The target is the flagellar secretion chaperone FliS from Syntrophobacterales.

Target sequence: MPNPVDTYRKTGVETADPLKLVIMCYDAVIDDLRKAKEYHQEKNLEATYDRVRHAQDVITELLVALDYEKGGDIAVNLGRLYNFVLRQLIVVNSRTDPQHYETLIKLLEELKGAWEQIATQQGASLGTQNGGTIVG

Starting binder: NRLDRLRRRARRLARDFRREAAPEDRDDINLLLRAAEAFVGFAVLAYNKGLISESTALRFIRRFLEILSEIFTGPAVQKVIQKFQKLFAQ

Predicted starting complex, target first:
């Protein structure tokens, strides 16, 4: 009987666009923070904390998913960035001010934008060259 | 290349700020520098792998430093951020 865990991982990797999945995670965190800001302004602290907690869970999933063997120094730098984001989510959770939510949204939008540029450049490279540019 | 040289200068600058940090500023300076060095490293490595252009990498670094300036508001951390901004403004 084949190992179901191995099949699940192979199917996921082979059928998913990994960059698109990462970008979707950033969108989920950004949405969480926008809603948390709204709930915070309404003084609905329970809903605020629930949204921040979900954002923390998504960032933690990205952190745990990093492949340091294959990703090398890029994975190390992303891990440090995700840890920084998690620390900022703790500060937001202590109910500082609404500007802190906007600053964290800007941070995540900047990281998302970097991934979007990588996806665009990677697609253009693959479409116009037989792998020469990527071999770097 | 220019980004590799700028990254090495940023690491030297970070080392100096860590050593010179007053005890009351040390935790904030260390946190700031970890974030700044990590993003610079990510952008420069993406450039070196041909995934983004040099101008794109510099634009991302500059935007990230602006965001750090919003997060870290004390005078010691602002001095660090301004030095990094000057370095990547060239």
């Amino acid at each position: 009987m084949p190992n179901p865990v191995d099949t699940y991982r192979k199917t996921g990797v082979e059928t998913a666009d990994p960059l698109k999945l990462v970008i979707m995670c950033y969108d989920a965190v950004i949405d969480d923070l926008r809603k948390a800001k709204e709930y915070h302004q309404e003084k609905n602290l329970e809903a605020t904390y629930d949204r921040v907690r979900h954002a923390q869970d998504v960032i933690t999933e990205l952190l745990v998913a990093l492949d340091y063997e294959k990703g090398g120094d890029i994975a190390v730098n992303l891990g440090r960035l995700y840890n920084f984001v998690l620390r900022q989510l703790i500060v937001v959770n202590s109910r500082t001010d609404p500007q802190h939510y906007e600053t964290l949204i800007k941070l995540l939008e900047e990281l998302k934008g970097a991934w979007e540029q990588i996806a665009t450049q990677q697609g253009a490279s693959l479409g116009t060259q037989n792998g020469g540019t990527i071999v770097g | 290349n220019r980004l590799d040289r700028l990254r090495r200068r940023a690491r030297r600058l970070a080392r100096d700020f860590r050593r010179e940090a007053a005890p009351e500023d040390r935790d904030d300076i260390n946190l700031l520098l970890r974030a700044a060095e990590a993003f610079v490293g990510f952008a420069v490595l993406a450039y070196n792998k041909g995934l983004i252009s040099e101008s794109t990498a510099l634009r991302f670094i500059r935007r990230f430093l602006e965001i750090l300036s919003e997060i870290f508001t004390g005078p010691a951390v602002q001095k660090v951020i301004q030095k990094f901004q000057k370095l990547f403004a060239q």

All structures and binding outcomes here are computed predictions, and none has been measured in an experiment.

Problem: The starting binder has no reliable placement on FliS, so its contacts are unknown. What happens with glutamate in place of Arg7 on its first helix and lysine in place of Glu70 on its third?

Solution: The variant is inferior by the score, and the start remains the incumbent, the best design so far. Placement stays uncertain, so no contacts explain the result.

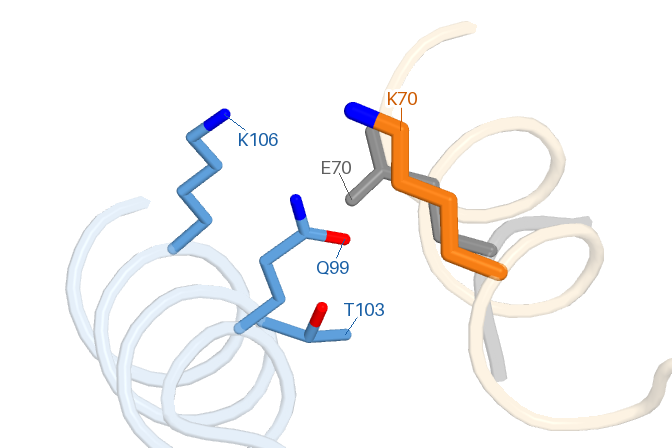
Lysine (orange) in place of Glu70 (gray), with target Gln99, Thr103 and Lys106 (blue). Each close-up shows one of several predicted models, with close polar atoms joined by dashes; the discussion ignores those that don't recur across predictions.

Problem: Binder Leu31, on the second helix, likewise has no assignable partner. What does glutamate in its place do?

Solution: It is predicted to boost binding greatly and is carried forward. The binder now docks in a defined position, with Glu31 lying against target Phe84 and Arg87 and forming a salt bridge to the arginine. That charge pair probably helps anchor the helix.

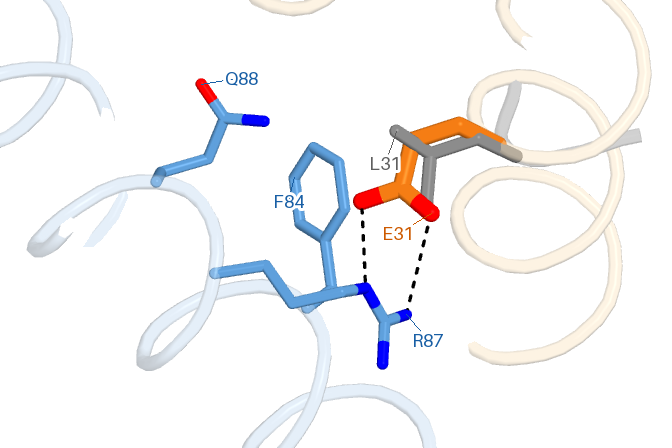
Glutamate in place of Leu31, with target Phe84, Arg87 and Gln88.

Problem: Lys49, on the binder's second helix, rests on target Ile74. How does alanine fare in its place?

Solution: Predicted binding is about the same, and the incumbent stays. Ala49 makes no lasting contact with the target, which suggests that the lysine's contact is dispensable.

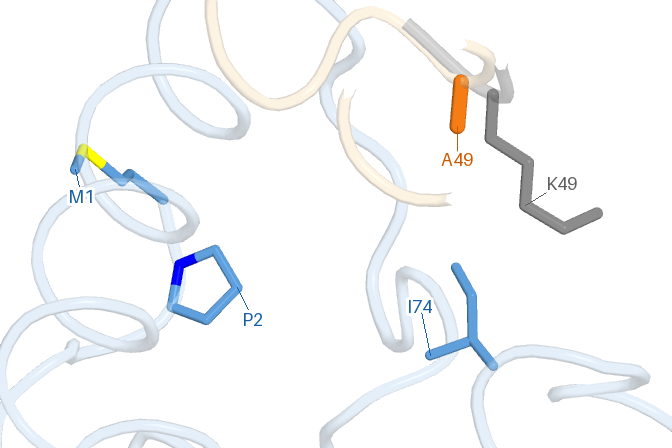
Alanine in place of Lys49, with target Met1, Pro2 and Ile74.

Problem: Ala38, midway along the binder's second helix, sits against target Asn77, Arg80 and Leu81. What follows from tyrosine in its place?

Solution: The modelled interface deteriorates, so alanine stays. Tyr38 meets target Arg80 and Leu81 but not Asn77, and binder Glu31 loses its packing against target Arg87. The ring may be too bulky for such closely set helices.

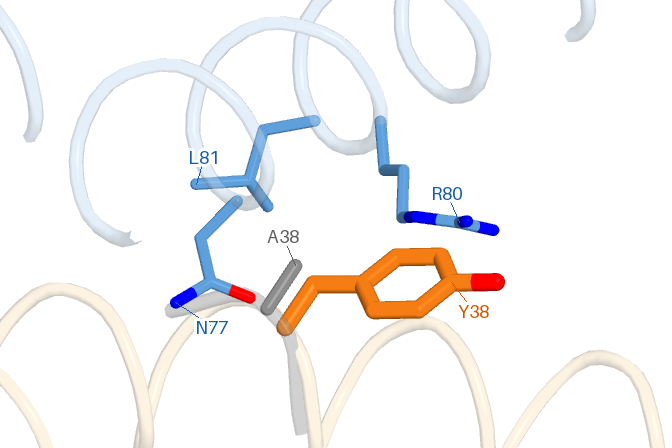
Tyrosine in place of Ala38, with target Asn77, Arg80 and Leu81.

Problem: This step puts threonine in place of Ile52, a loop residue grazing target Gln117 and Ile118, and tryptophan in place of Glu70, which hydrogen-bonds to target Thr103 and forms a salt bridge with Lys106. What is the effect?

Solution: The pair is predicted to diminish binding sharply and is dropped. The binder can no longer be placed reliably. Losing the glutamate's polar partners is a plausible cause, though neither mutation is tested alone.

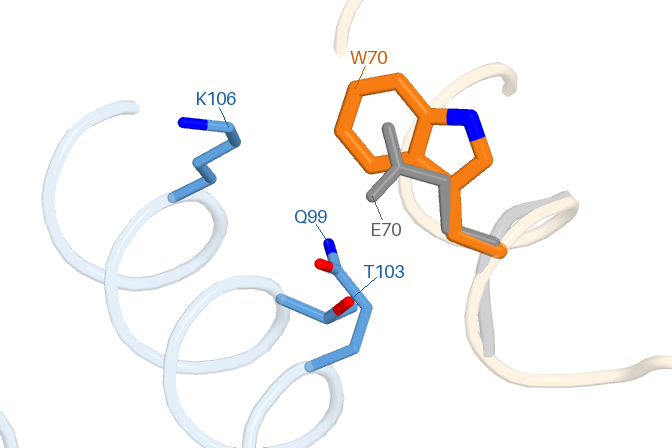
Tryptophan in place of Glu70, with target Gln99, Thr103 and Lys106.

Problem: Binder Ala38 touches target Asn77, Arg80 and Leu81, while Phe60, on the binder's third helix, covers target Gly113, Ala114 and Gln117. What about isoleucine in place of Ala38 with arginine in place of Phe60?

Solution: By the score this is inferior, and the incumbent holds. The binder shifts: Ile38 meets target Asn77 and Leu78, Arg60 pairs with target Glu110, and binder Ala35 leaves target Phe84. Crowding at position 38 could drive the shift, but this step cannot separate the mutations.

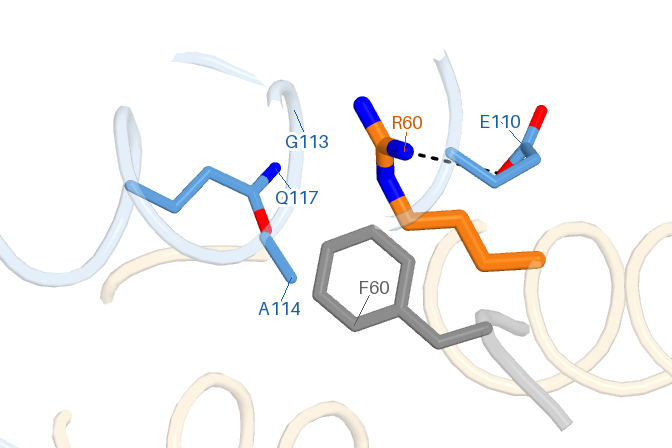
Arginine in place of Phe60, with target Glu110, Gly113, Ala114 and Gln117.

Problem: Arg34, on the binder's second helix, lies near the similarly charged target Arg87, and Ile71, on its third, contacts target Phe84 and Thr103. How do alanine in place of Arg34 and valine in place of Ile71 perform?

Solution: Together they are predicted to diminish binding, and neither is kept. Ala34 has no stable partner, and Val71 only skims target Phe84, Gln88 and Thr103. Lost packing may outweigh any relief from charge repulsion.

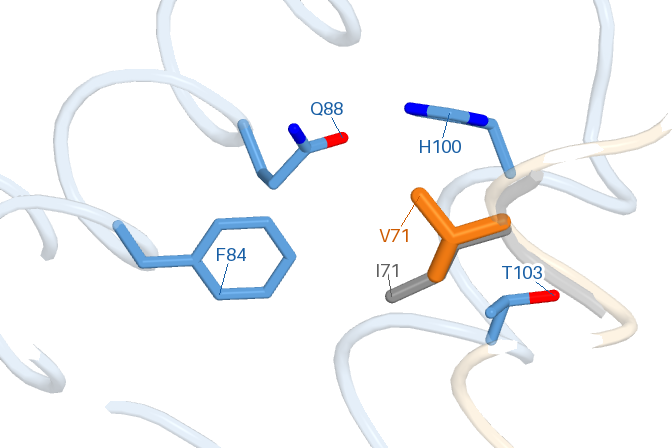
Valine in place of Ile71, with target Phe84, Gln88, His100 and Thr103.

Problem: Take histidine in place of Ala38, which faces target Asn77, Arg80 and Leu81, and valine in place of Phe72, a loop residue leaning on target Phe84. What results?

Solution: The modelled interface deteriorates severely, and both mutations are discarded. No dependable docking remains. Added bulk at 38 and a missing aromatic ring at 72 could each contribute.

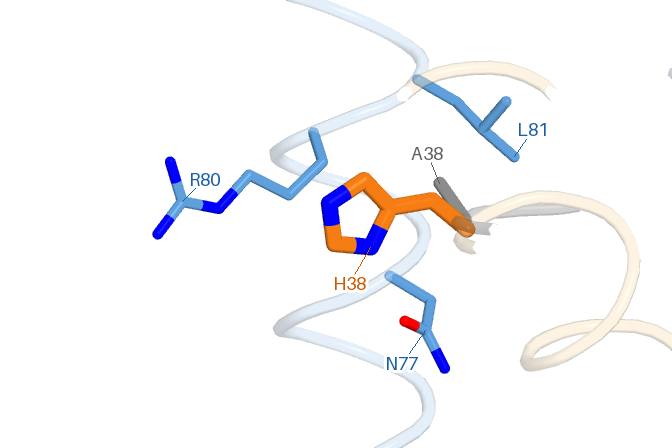
Histidine in place of Ala38, with target Asn77, Arg80 and Leu81.

Problem: Ala46, on the binder's second helix, just brushes target Ile74. What comes of leucine in its place?

Solution: This design is superior by the score and becomes the incumbent. Leu46 reaches target Ile118, and binder Phe42 gains contact with target Leu81. The longer nonpolar side chain seems to fill space that alanine leaves empty.

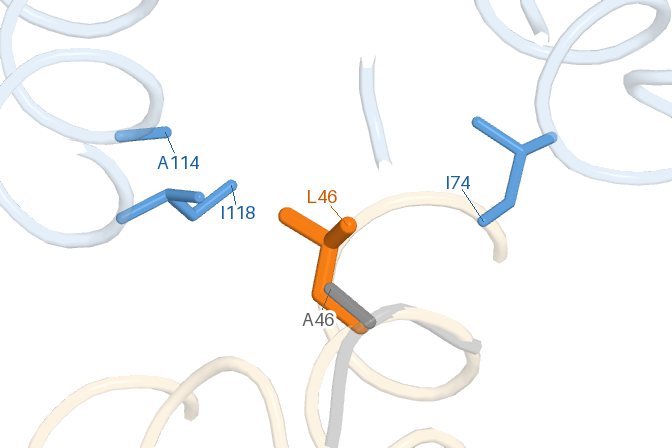
Leucine in place of Ala46, with target Ile74, Ala114 and Ile118.

Problem: Binder Phe72 lies against target Phe84. How does leucine in its place compare?

Solution: It is far inferior by the score, so phenylalanine stays. Leu72 still touches Phe84, so the contacts alone do not explain the drop. Both replacements tried here lack a ring, hinting that aromatic packing matters.

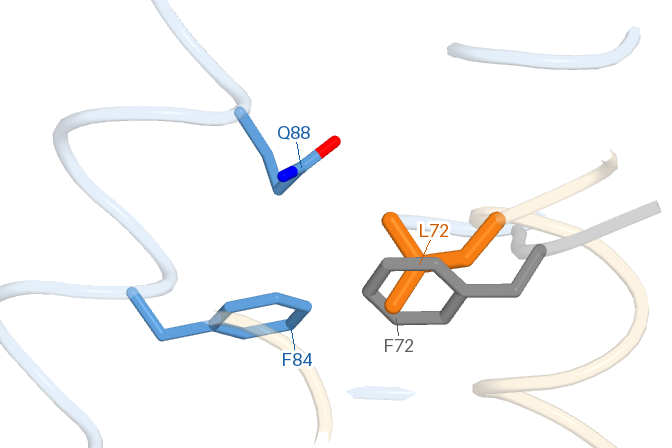
Leucine in place of Phe72, with target Phe84 and Gln88.

Problem: Phe39, on the binder's second helix, presses against target Leu81, Glu110 and Leu111. What does proline in its place do?

Solution: The mutation is predicted to diminish binding and is set aside. Pro39 retains only Leu81, and binder Glu31 loses packing against target Phe84 and Arg87. Proline offers less surface and, lacking a backbone amide hydrogen, probably disturbs the helix.

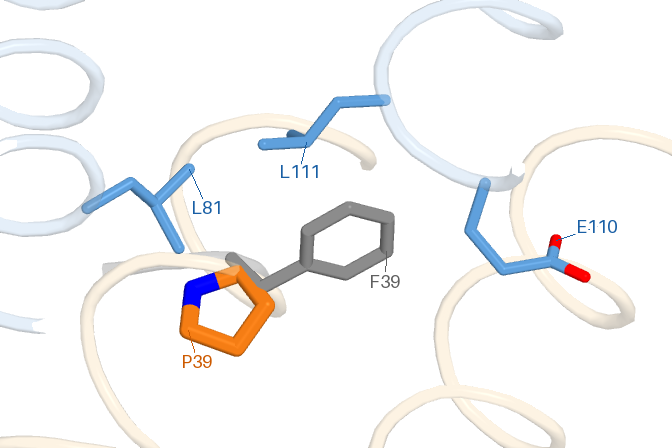
Proline in place of Phe39, with target Leu81, Glu110 and Leu111.

Problem: With Leu46 in the binder, its Ala38 contacts target Arg80 and Leu81. How does tyrosine in place of Ala38 fare in this setting?

Solution: Again the modelled interface deteriorates, and alanine is retained. Tyr38 keeps both partners, but binder Glu31 loses its salt bridge to target Arg87 and its packing there and on Phe84. Bulk here apparently loosens an anchor two turns away.

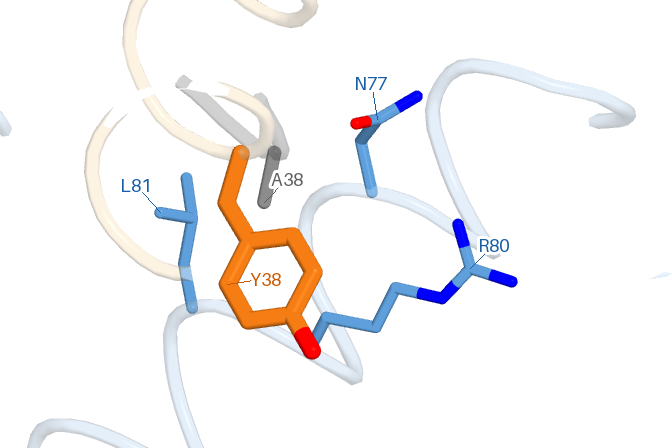
Tyrosine in place of Ala38, with target Asn77, Arg80 and Leu81.

Problem: Arg7, on the binder's first helix, makes glancing contact with target Asn77. What happens with histidine in its place?

Solution: Predicted binding is essentially unchanged, as is the incumbent. His7 finds no consistent partner, which fits a position at the edge of the interface.

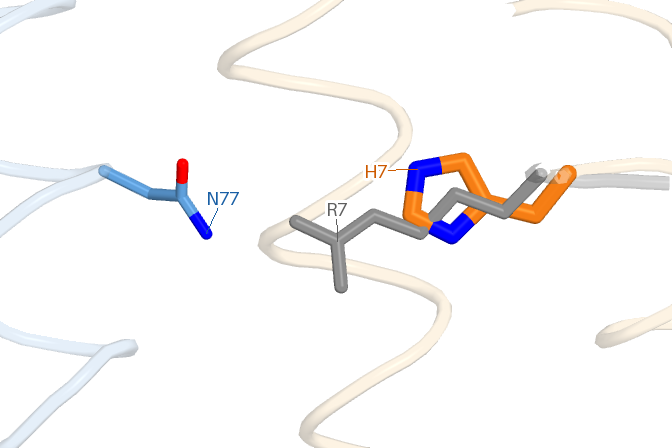
Histidine in place of Arg7, with target Asn77.

Problem: Binder Phe60 now rests on target Gly113 and Ala114. What does arginine in place of Phe60 do alone?

Solution: The modelled interface improves greatly, giving a new incumbent. Arg60 keeps both contacts, forms a salt bridge with target Glu110 and hydrogen-bonds to the Gly113 backbone. Its long stem likely preserves packing while its charged tip adds bonds that phenylalanine cannot make. This casts suspicion on Ile38 in the earlier pairing, although that design also lacks Leu46.

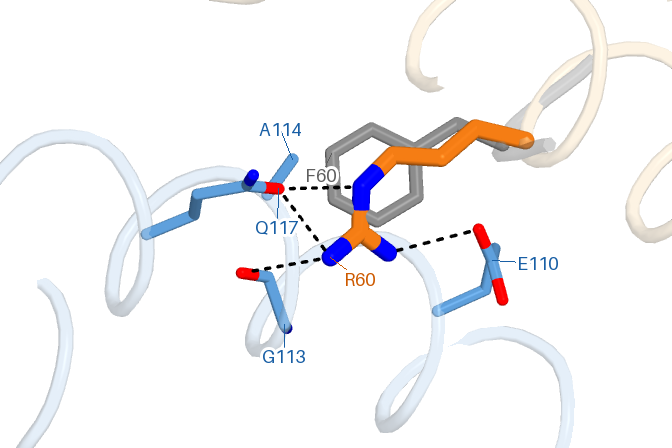
Arginine in place of Phe60, with target Glu110, Gly113, Ala114 and Gln117.

Problem: On the binder's second helix, Glu37 grazes target Asn77, and Leu45 lies against target Asp73 and Ile74. What follows from leucine in place of Glu37 and arginine in place of Leu45?

Solution: The variant is about level by the score and is not adopted. Both positions keep their partners, and Arg45 shows no salt bridge to Asp73. An opposite charge nearby does not guarantee a gain.

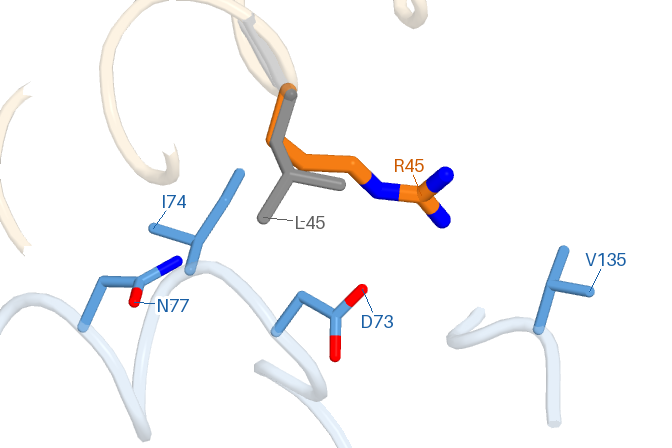
Arginine in place of Leu45, with target Asp73, Ile74, Asn77 and Val135.

Problem: This step puts asparagine in place of Leu45, beside target Asp73 and Ile74, and serine in place of Thr56, a third-helix residue touching target Gln117. What is the outcome?

Solution: The pair is predicted to boost binding and is kept. Asn45 holds the old contacts and adds a hydrogen bond to target Asn77. Ser56 hydrogen-bonds to target Gln117, against which binder Ile52 now settles. Matching these amides with polar partners probably helps, but neither mutation can be credited separately.

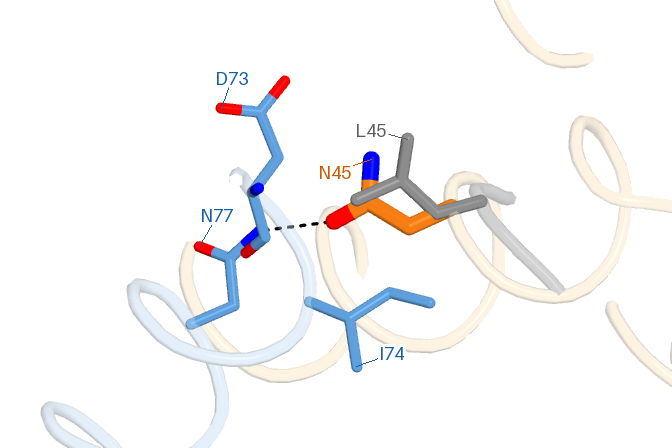
Asparagine in place of Leu45, with target Asp73, Ile74 and Asn77.

The best design overall carries Glu31, Asn45, Leu46, Ser56 and Arg60. It is far superior to the start by the score, and its interface is confidently modelled.

Final binder: NRLDRLRRRARRLARDFRREAAPEDRDDINELLRAAEAFVGFAVNLYNKGLISESSALRRIRRFLEILSEIFTGPAVQKVIQKFQKLFAQ

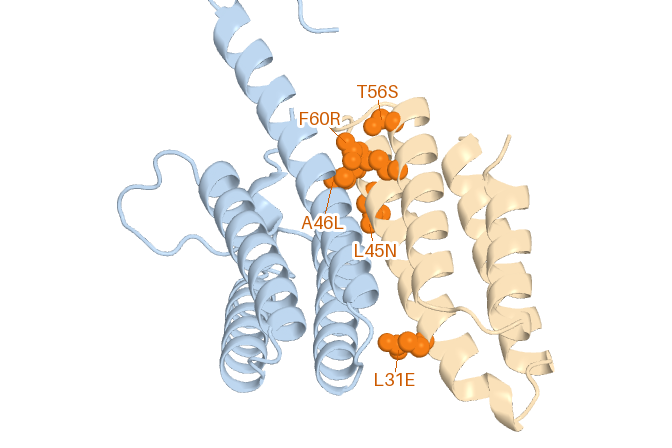
The final complex, with the target pale blue, the binder pale orange and side chains that differ from the start as orange spheres.

The predictions favor a binder that lays its second and third helices across nonpolar FliS surface. Binder Phe39, Phe42 and Phe64 gather around target Leu81, binder Leu46 reaches target Ile118, and binder Ile71 and the aromatic Phe72 cover target Phe84.

Around this core they favor complementary charges: binder Glu31 for target Arg87, binder Arg60 and Arg63 for target Glu110, and binder Glu70 for target Lys106. Small polar side chains at binder positions 45 and 56, tested together, appear to suit target Asn77 and Gln117.

They disfavor bulk in place of binder Ala38, proline at 39 and loss of the ring at 72. On the weaker evidence of paired mutations, they also argue against replacing binder Glu70 or shortening Ile71.